# Reading a nanobody interface on a lipoprotein-sorting protein

The target is a bacterial outer membrane lipoprotein-sorting protein: MNKKCVAIIFAVTMACVGLWAQNSEENLTGKQIMENVYNRKVPDDLQGNLKMILENERGDQRVREINQCIKSSGKDEKKIMFFTAPADVRDTSFMSWSYDDTSKDDSQWIYLPALKKIKRISSSNSNDYFMGSDFTYDDLGTRNPEEDTHTLLRKETIDEKECYVIESIPLDKDTMYSKTITWVLPSSWLGVKKEFYDEDGELLKTLEIQKVEEIKGYSVIASSLMTNVQKNHTTQMQLSNLQVNTGIKDTIFSERIMMRGM

The starting binder is a nanobody (VHH): QLQLVETGGGLVKPGGSLRLSCVVSGFTQSYPGMAWVRQAPGKELEWVSSIITSIDFIYYEDSVKGRFTISTDNAKNTLYLQMSSLKPEDTAVYYCARFDRTEGGEWESHWGQGTQVTVSS

Backbone model:
Amino acid sequence: MNKKCVAIIFAVTMACVGLWAQNSEENLTGKQIMENVYNRKVPDDLQGNLKMILENERGDQRVREINQCIKSSGKDEKKIMFFTAPADVRDTSFMSWSYDDTSKDDSQWIYLPALKKIKRISSSNSNDYFMGSDFTYDDLGTRNPEEDTHTLLRKETIDEKECYVIESIPLDKDTMYSKTITWVLPSSWLGVKKEFYDEDGELLKTLEIQKVEEIKGYSVIASSLMTNVQKNHTTQMQLSNLQVNTGIKDTIFSERIMMRGM
Amino acid sequence: QLQLVETGGGLVKPGGSLRLSCVVSGFTQSYPGMAWVRQAPGKELEWVSSIITSIDFIYYEDSVKGRFTISTDNAKNTLYLQMSSLKPEDTAVYYCARFDRTEGGEWESHWGQGTQVTVSS
């Protein structure tokens, strides 16, 4: 059978790569670890339903329902989100284009049905919180590891799994965070916990991954919680009805589709 | 019946401050979008700031971010624009705008008559 012949050749190649990668992990720098996070295996595209749950310090919740599509092209990423409920957010859409090439500016847009306008999120607005959540517009994009200096601080066990603990300090001093600390699982190169520190060096918020789904060989984050410890406010993201590699067309990531919907 | 009335404009020296108010009446929609929009002499309308409190959305155009603050007081049905560090290029008529969603899902806009802001030495 052709599979046995292909598997033999493929296994030899994979074994050589695996042995080399195993040795590199034992001597990895903070930058190399964060590069592995950035370069981890992701599907060509992903779609699903996203539930965004905001909770204020009094325990009052606001729940928002979103249809989300993500497409990757190399290390470039396009994301589009369509709010479907409740009525106060309905038909709002958000789009983000993130580039691997650091000489190109990432782009983000929000469509506001009330204004019948698409607003491009400028650099001066990128640190604003997205629609009252604990995520800024900048947080919703992808961050290139070249934008920070990275230091491996230690190894630490979370839920019986050993993680690398990486400190990242932004090169751009106008960045909102003075540093971030990321817990990285080497088995998947997922950041499973991240602390964000404000300009005064105080802990501002913590992102925790609550659920990972394995779908068609990809590890997809299905639930996460951002806790702002200074405001006692949280944002939970719950992803469901996941489909990967369905052939999402690049053309849906456009201002026209933001206004029209899918 | 449906009214937006702006007040608080005037003459101010560069670096000064003004607070614009827009009193809103006759509306029953729960999820309005509100905005300040200005028009300098001989220029097109320029958006200044927008607020949609139901979704915790606030936006400032780059020319005013850090100097202007938009807010609402729902008890008084009033939209505010606190302007500080005013520059001659902020000279314009400032309009309050409100956007309401109809039962059919269409958006309607309502505009005030405007208030003049003049920044001059």

Numbering runs sequentially along each chain and follows no antibody scheme. Every structure and binding effect here is computed, not measured.

The target site has a hydrophobic stretch made of Ile110, Leu112, Pro113, Ala114 and Leu115, followed by Lys116, Lys117 and Lys119. Nearby, target Val89 and Met131 offer more nonpolar surface among the charged Arg62, Arg64, Asp88, Arg90 and Asp91. The starting nanobody meets this site with its three binding loops, CDR1 to CDR3, and part of its framework.

Each step mutates the reference, meaning the best design so far, and is compared with it. Mutations always belong to the binder.

## Step 1

What happens with Y31S in CDR1, D56Y and F57L in CDR2, and W107S in CDR3?

Result: The variant is far less likely to bind, by the model, and the starting design remains the reference. The original binder sets Tyr31 against target Asp88, pairs Asp56 with target Arg62, and rests Phe57 and Trp107 on the hydrophobic stretch. Removing three aromatic side chains and a salt bridge plausibly costs too much, but the variant cannot be placed reliably, so its contacts are unknown.

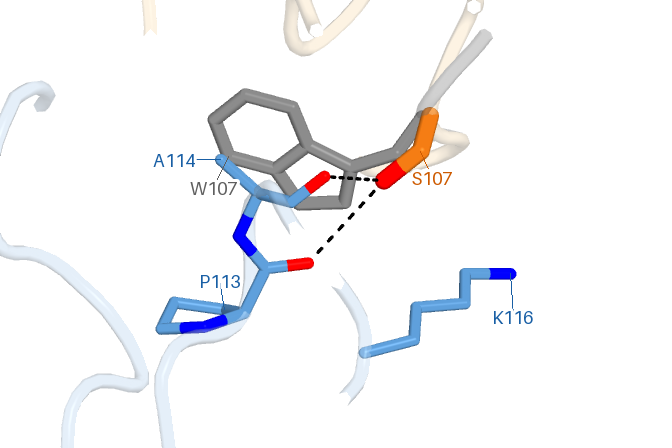
W107S beside target Pro113, Ala114 and Lys116, with the old side chain gray, the new one orange and target residues blue. Throughout, dashed lines are the polar contacts of just the one model drawn; some don't hold up in repeat predictions, and the text doesn't count them.

## Step 2

How do G33A in CDR1 and W107Y in CDR3 fare?

Result: The pair is predicted to stabilize the complex, and both mutations enter the reference. Binder Gly33 only grazes target Ala114, while alanine's added methyl also brushes Leu115. Binder Tyr107 keeps a ring against target Pro113 and Ala114, but gives up tryptophan's hydrogen bond to the Pro113 backbone and its contact with Lys116.

Elsewhere, binder Ser54 gains hydrogen bonds to target Arg64 and Asp88, while binder Tyr59 and Tyr60 lose theirs. The nanobody may be settling into a better fit, though neither mutation can be credited alone.

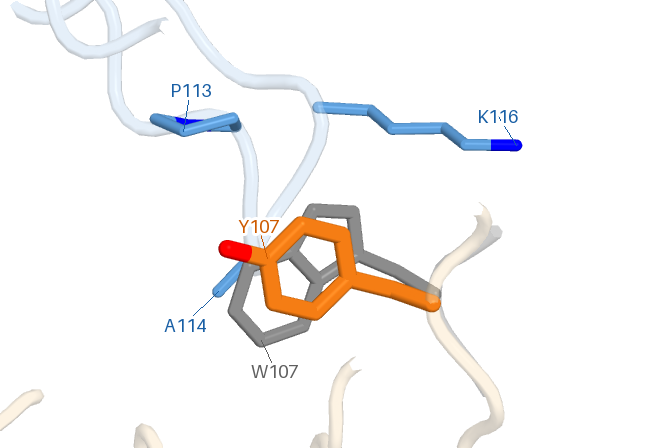
W107Y with target Pro113, Ala114 and Lys116.

## Step 3

What follows from F57T in CDR2 and R101G in CDR3?

Result: This combination is predicted to be very harmful and is dropped. In the reference, binder Phe57 covers target Ile110 and Leu112. Binder Arg101 forms a salt bridge with target Asp91 and a hydrogen bond to the backbone of target Arg90. No dependable binding pose emerges, perhaps because threonine covers much less nonpolar surface and glycine has no side chain to offer.

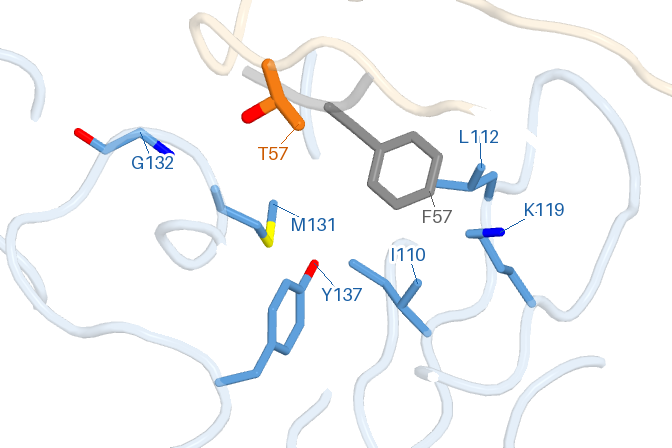
F57T among target residues including Ile110, Leu112 and Met131.

## Step 4

What do G104S and Y107W do in CDR3?

Result: They are predicted to be harmless but bring no gain, so the reference stands. Binder position 104 makes no lasting target contact as glycine or serine, and either ring at 107 lies on target Pro113 and Ala114. The two aromatics appear interchangeable, which hints that Ala33 matters to the gain in step 2.

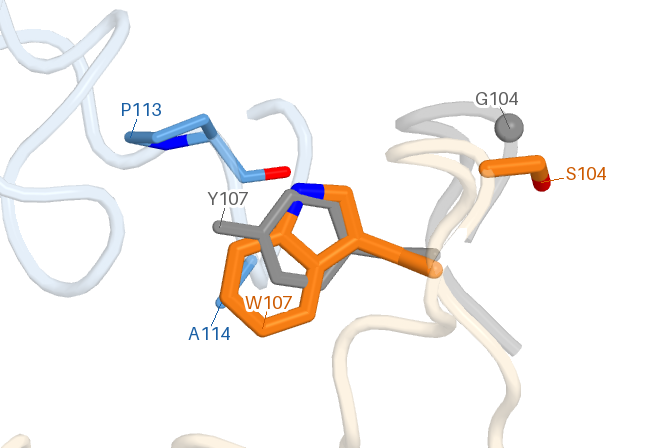
Y107W and G104S with target Pro113 and Ala114.

## Step 5

How does the design respond to Y31A in CDR1 and Y59N in CDR2?

Result: It is about as likely to bind, by the model, and neither mutation is kept. Binder Ala31 loses tyrosine's contact with target Asp88, while Asn59 still leans on target Lys119. Binder Arg101 adds a hydrogen bond to the backbone of target Ala87. Neither tyrosine ring seems essential, although the new bond could mask a small loss.

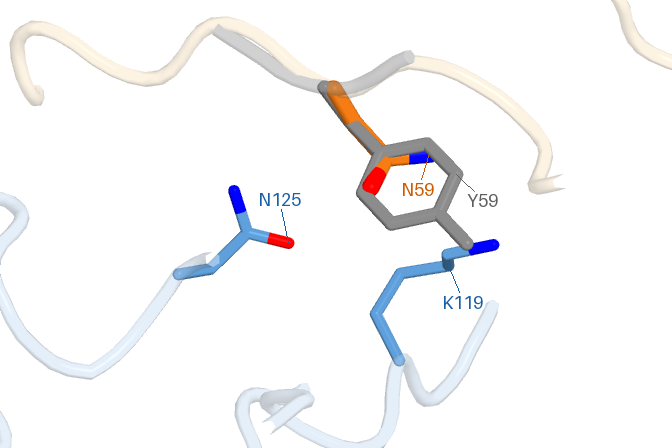
Y59N near target Lys119 and Asn125.

## Step 6

What comes of F99M and R101Y in CDR3?

Result: The variant is far inferior by the score and is set aside. In the reference, binder Phe99 presses on target Leu115 and Arg101 pairs with target Asp91. Methionine remains hydrophobic, but tyrosine cannot form that salt bridge. Lost charge is a reasonable suspect, though there is no trustworthy pose to check it against.

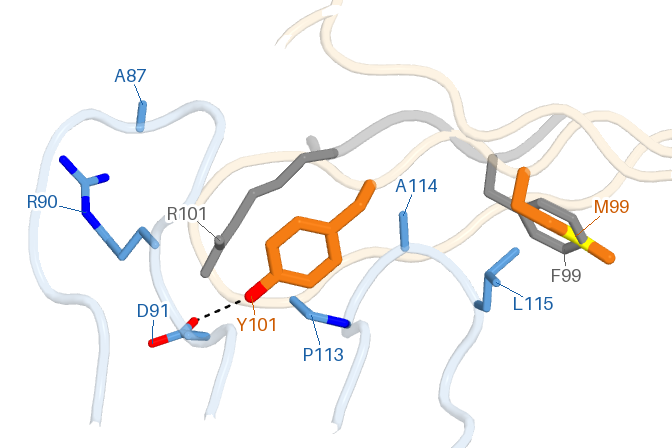
R101Y and F99M with target residues including Arg90, Asp91 and Leu115.

## Step 7

What is the effect of Y31L, S54K, R101L and Y107F, spread over all three loops?

Result: The set is predicted to destabilize the complex greatly and is discarded. Binder Leu31 and Leu101 make no lasting target contact, so the salt bridge to target Asp91 disappears. Binder Lys54 stays against target Asp88 but lacks serine's hydrogen bond to its backbone. Binder Phe107 touches target Ala114 and Lys116, leaving Pro113. New hydrogen bonds from framework Asp62 to target Ser122 and Ser124 apparently cannot compensate.

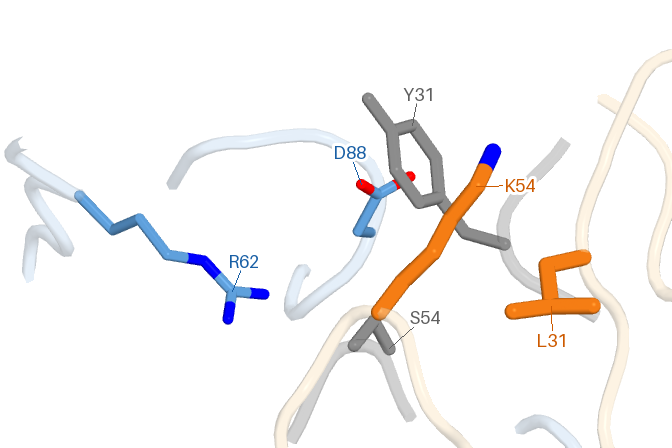
S54K and Y31L near target Arg62 and Asp88.

## Step 8

How do I55Y and Y59Q in CDR2 compare with the reference?

Result: They make binding much less likely, by the model, and are not kept. Binder Ile55 sits against target Val89 and Met131, whereas tyrosine leaves Met131 and spreads onto target Arg62, Arg64 and Asp88. Binder Gln59 still meets target Lys119, but Ile52 comes away from target Leu112 and Leu115. Since position 59 tolerates asparagine, the likelier cause is a bulky Tyr55 displacing the loop.

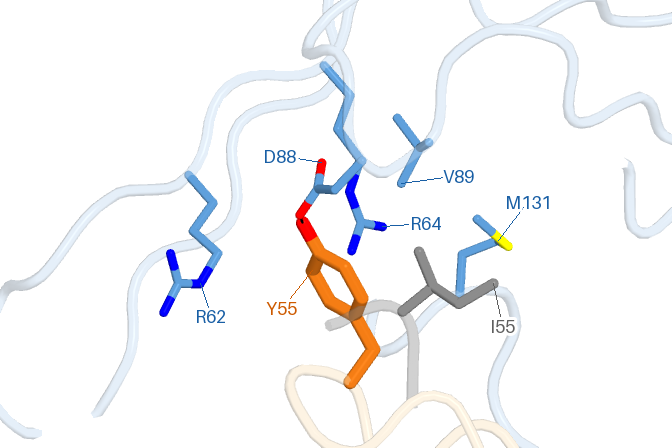
I55Y among target Arg62, Arg64, Asp88, Val89 and Met131, with the old binder laid onto the new pose.

## Step 9

What if S54N in CDR2 accompanies Y107W in CDR3?

Result: The pair is predicted to be harmful, so the reference is unchanged. Binder Asn54 still hydrogen-bonds to target Asp88, but no longer to its backbone, and its own backbone switches from target Arg64 to Arg62. Binder Ile52 also loses target Leu115. Trp107 keeps tyrosine's contacts and is tolerated in step 4, which points to the mutation at 54.

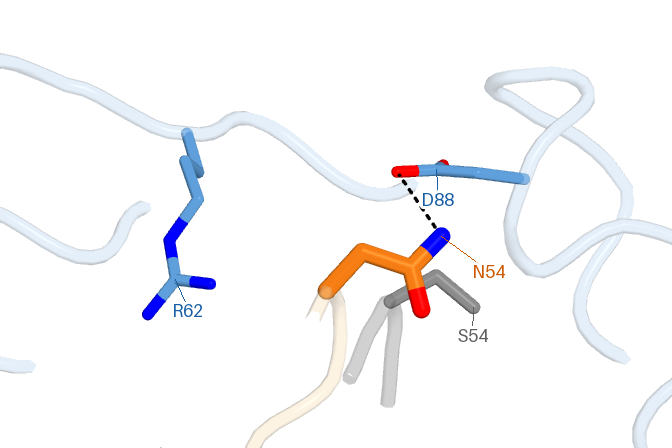
S54N beside target Arg62 and Asp88.

## Step 10

Where do I52R in CDR2 and R101F in CDR3 lead?

Result: The design is much inferior by the score and is dropped. One mutation puts a charge where binder Ile52 meets target Leu112 and Leu115. The other puts a nonpolar ring where binder Arg101 meets target Asp91. Both look like chemical mismatches, but the modelled placement is too uncertain to confirm either.

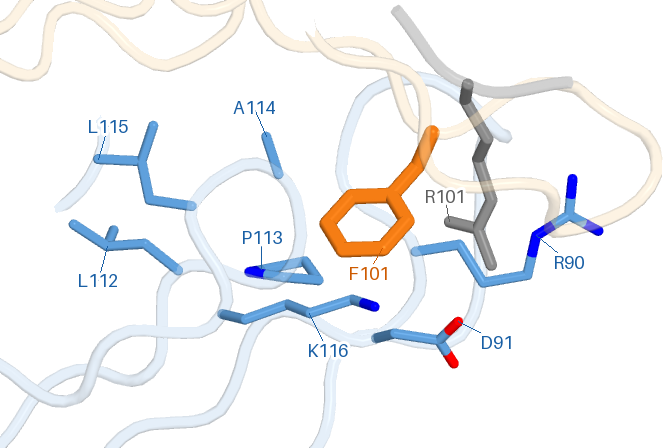
R101F near target Arg90, Asp91 and Leu112 through Lys116, with the variant laid onto the earlier design's pose.

## Step 11

What happens with T53Y, S54K and D56F in CDR2, plus E106W in CDR3?

Result: Together they are predicted to destabilize the complex severely, and none is kept. Binder Tyr53 finds no steady partner, and Lys54 again lacks the bond to the backbone of target Asp88. Replacing binder Asp56 and Glu106 removes salt bridges to target Arg62, Arg64 and Lys116. Binder Trp106 takes over target Pro113 and Ala114 from Tyr107, so the added ring seems merely to displace an existing one.

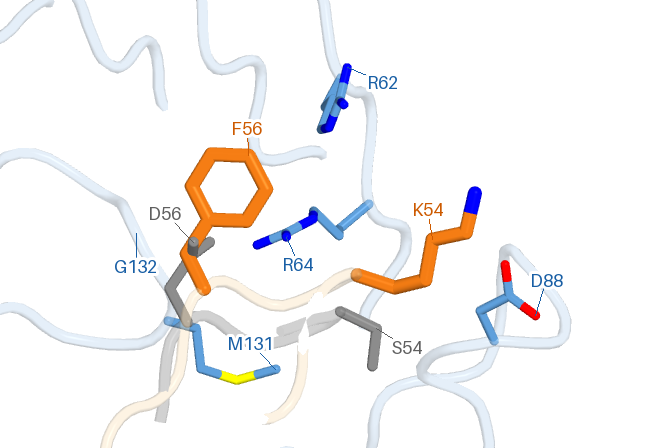
D56F and S54K with target Arg62, Arg64, Asp88, Met131 and Gly132.

## Step 12

How do S54W in CDR2 and Y107W in CDR3 fare?

Result: Binding is far less likely, by the model, and the reference stays. Binder Trp54 lies on target Asp88 and Val89 but loses serine's hydrogen bond to the Asp88 backbone, and binder Ile52 parts from target Leu115. Trp107 keeps its packing and adds a bond to the backbone of target Pro113. Bulk at 54 is therefore the more plausible problem.

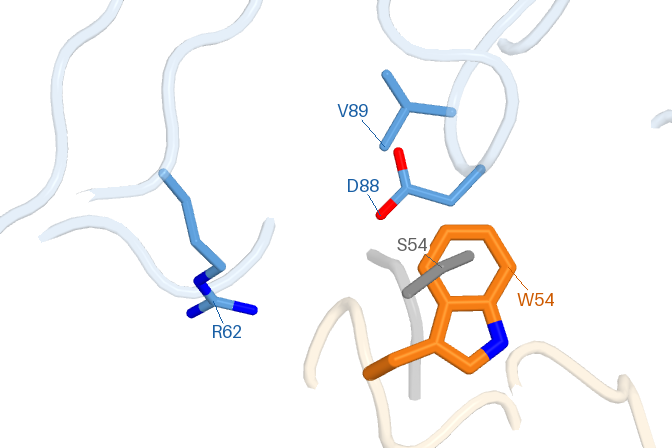
S54W beside target Arg62, Asp88 and Val89.

## Step 13

What do I55Y and F57H do in CDR2?

Result: They are predicted to be strongly harmful and are discarded. In the reference, binder Ile55 and Phe57 together cover target Val89, Met131, Ile110 and Leu112. Both replacements are more polar and differently shaped, which probably suits this greasy surface poorly. No reliable complex forms to show their new contacts.

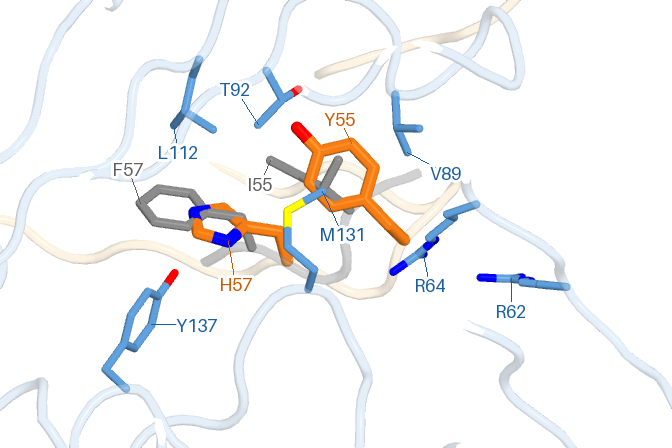
I55Y and F57H among target residues including Val89, Leu112 and Met131.

## Step 14

What is the effect of I52V in CDR2 with F99S in CDR3?

Result: The variant is inferior by the score and is not kept. One carbon smaller, binder Val52 no longer holds target Leu112 and Leu115. Binder Ser99 trades phenylalanine's contact with Leu115 for packing and a hydrogen bond at target Ala114. Although binder Ala33 moves against Leu115, the target leucines seem to be left less well covered.

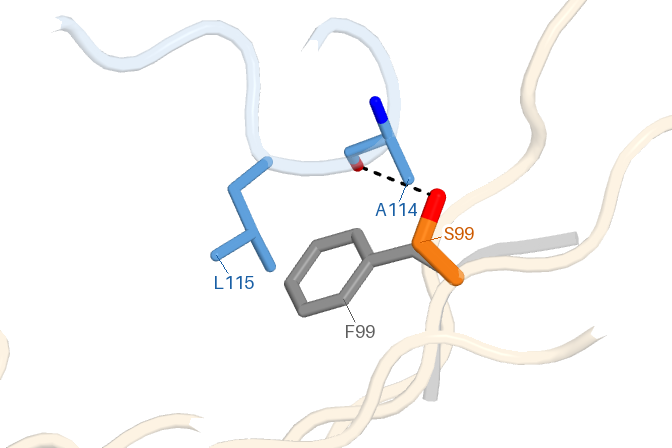
F99S with target Ala114 and Leu115.

## Step 15

What comes of T28L and M34Y in CDR1, with T53E and D56A in CDR2?

Result: The design is more likely to bind, by the model, and all four mutations join the reference. Binder Leu28, Tyr34 and Glu53 make no lasting target contact. Binder Ala56 gives up salt bridges to target Arg62 and Arg64 and only skims Met131 and Gly132, while binder Phe57 gains contact with target Lys119.

These contacts do not readily explain the gain, and no single mutation is isolated. They do suggest that a convincing-looking salt bridge can be dispensable, perhaps because burying charges costs them their contact with water.

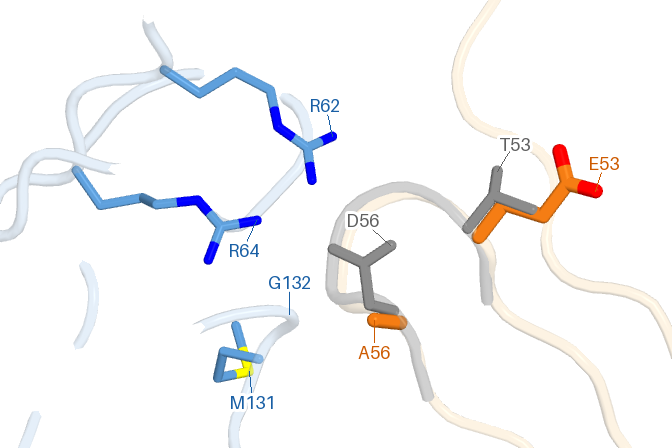
D56A and T53E near target Arg62, Arg64, Met131 and Gly132.

## Step 16

How does the design respond to Q29R and Y31N in CDR1?

Result: It is about level by the score, so the reference stands. Binder position 29 has no steady target contact either way, and Asn31 only grazes target Asp88, where tyrosine packs. CDR2 gains backbone hydrogen bonds at 55 and 56 and loses one at 54, while binder Trp47 and Ile52 lose target Leu115. These changes may roughly cancel.

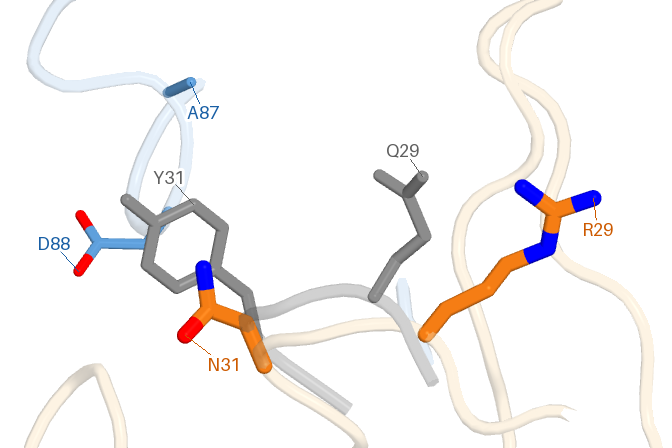
Y31N and Q29R with target Ala87 and Asp88.

## Step 17

What follows from Y31W, I52V, S54D and R101G, across the three loops?

Result: The set is predicted to be very harmful and is dropped. It removes the binder's salt bridge to target Asp91, shortens the side chain facing target Leu112 and Leu115, and brings both a larger ring and a negative charge toward target Asp88. Any of these could contribute, and no credible pose is available to separate them.

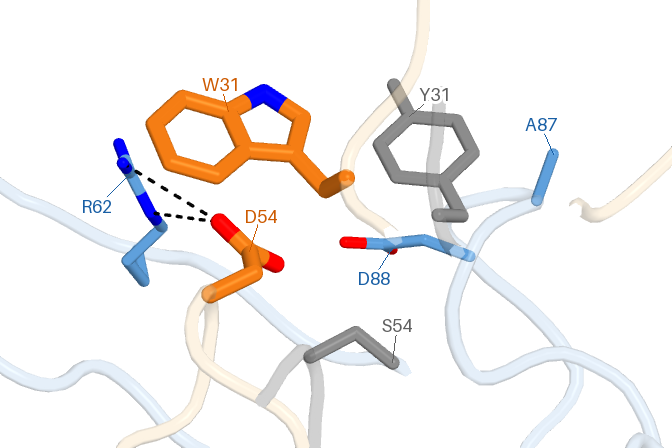
S54D and Y31W near target Arg62, Ala87 and Asp88.

## The final design and what this target favors

The best design carries T28L, G33A, M34Y, T53E, D56A and W107Y: QLQLVETGGGLVKPGGSLRLSCVVSGFLQSYPAYAWVRQAPGKELEWVSSIIESIAFIYYEDSVKGRFTISTDNAKNTLYLQMSSLKPEDTAVYYCARFDRTEGGEYESHWGQGTQVTVSS

It is far more likely to bind than the starting nanobody, by the model, although confidence in its predicted interface is only moderate.

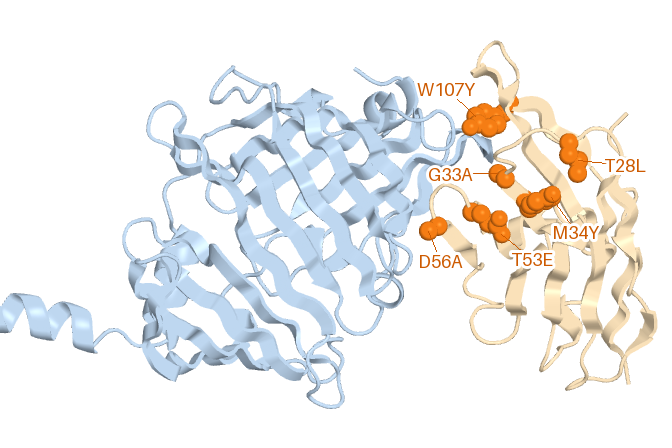
The whole final complex, with the target pale blue, the binder pale orange and side chains that differ from the start as orange spheres.

The predictions favor closely fitted hydrophobic side chains over the target's nonpolar surface. Binder Ile52, Phe57, Phe99 and framework Trp47 together cover target Ile110, Leu112 and Leu115, while binder Ile55 meets target Val89 and Met131. Either tyrosine or tryptophan at binder position 107 suits target Pro113 and Ala114.

They also favor two polar anchors on the binder: a small Ser54 that bonds to the backbone of target Asp88, and a long, positive Arg101 that reaches target Asp91 despite the like charge of Arg90 nearby. Every variant replacing either anchor fares worse, though always alongside other mutations.

Binder positions 29, 31, 59 and 104 appear more forgiving, and position 56 can do without its charge as alanine in the final combination. The predictions argue against larger residues at 54, aromatic bulk at 55 or 56, smaller or more polar residues at 52, 57 and 99, and the loss of arginine at 101.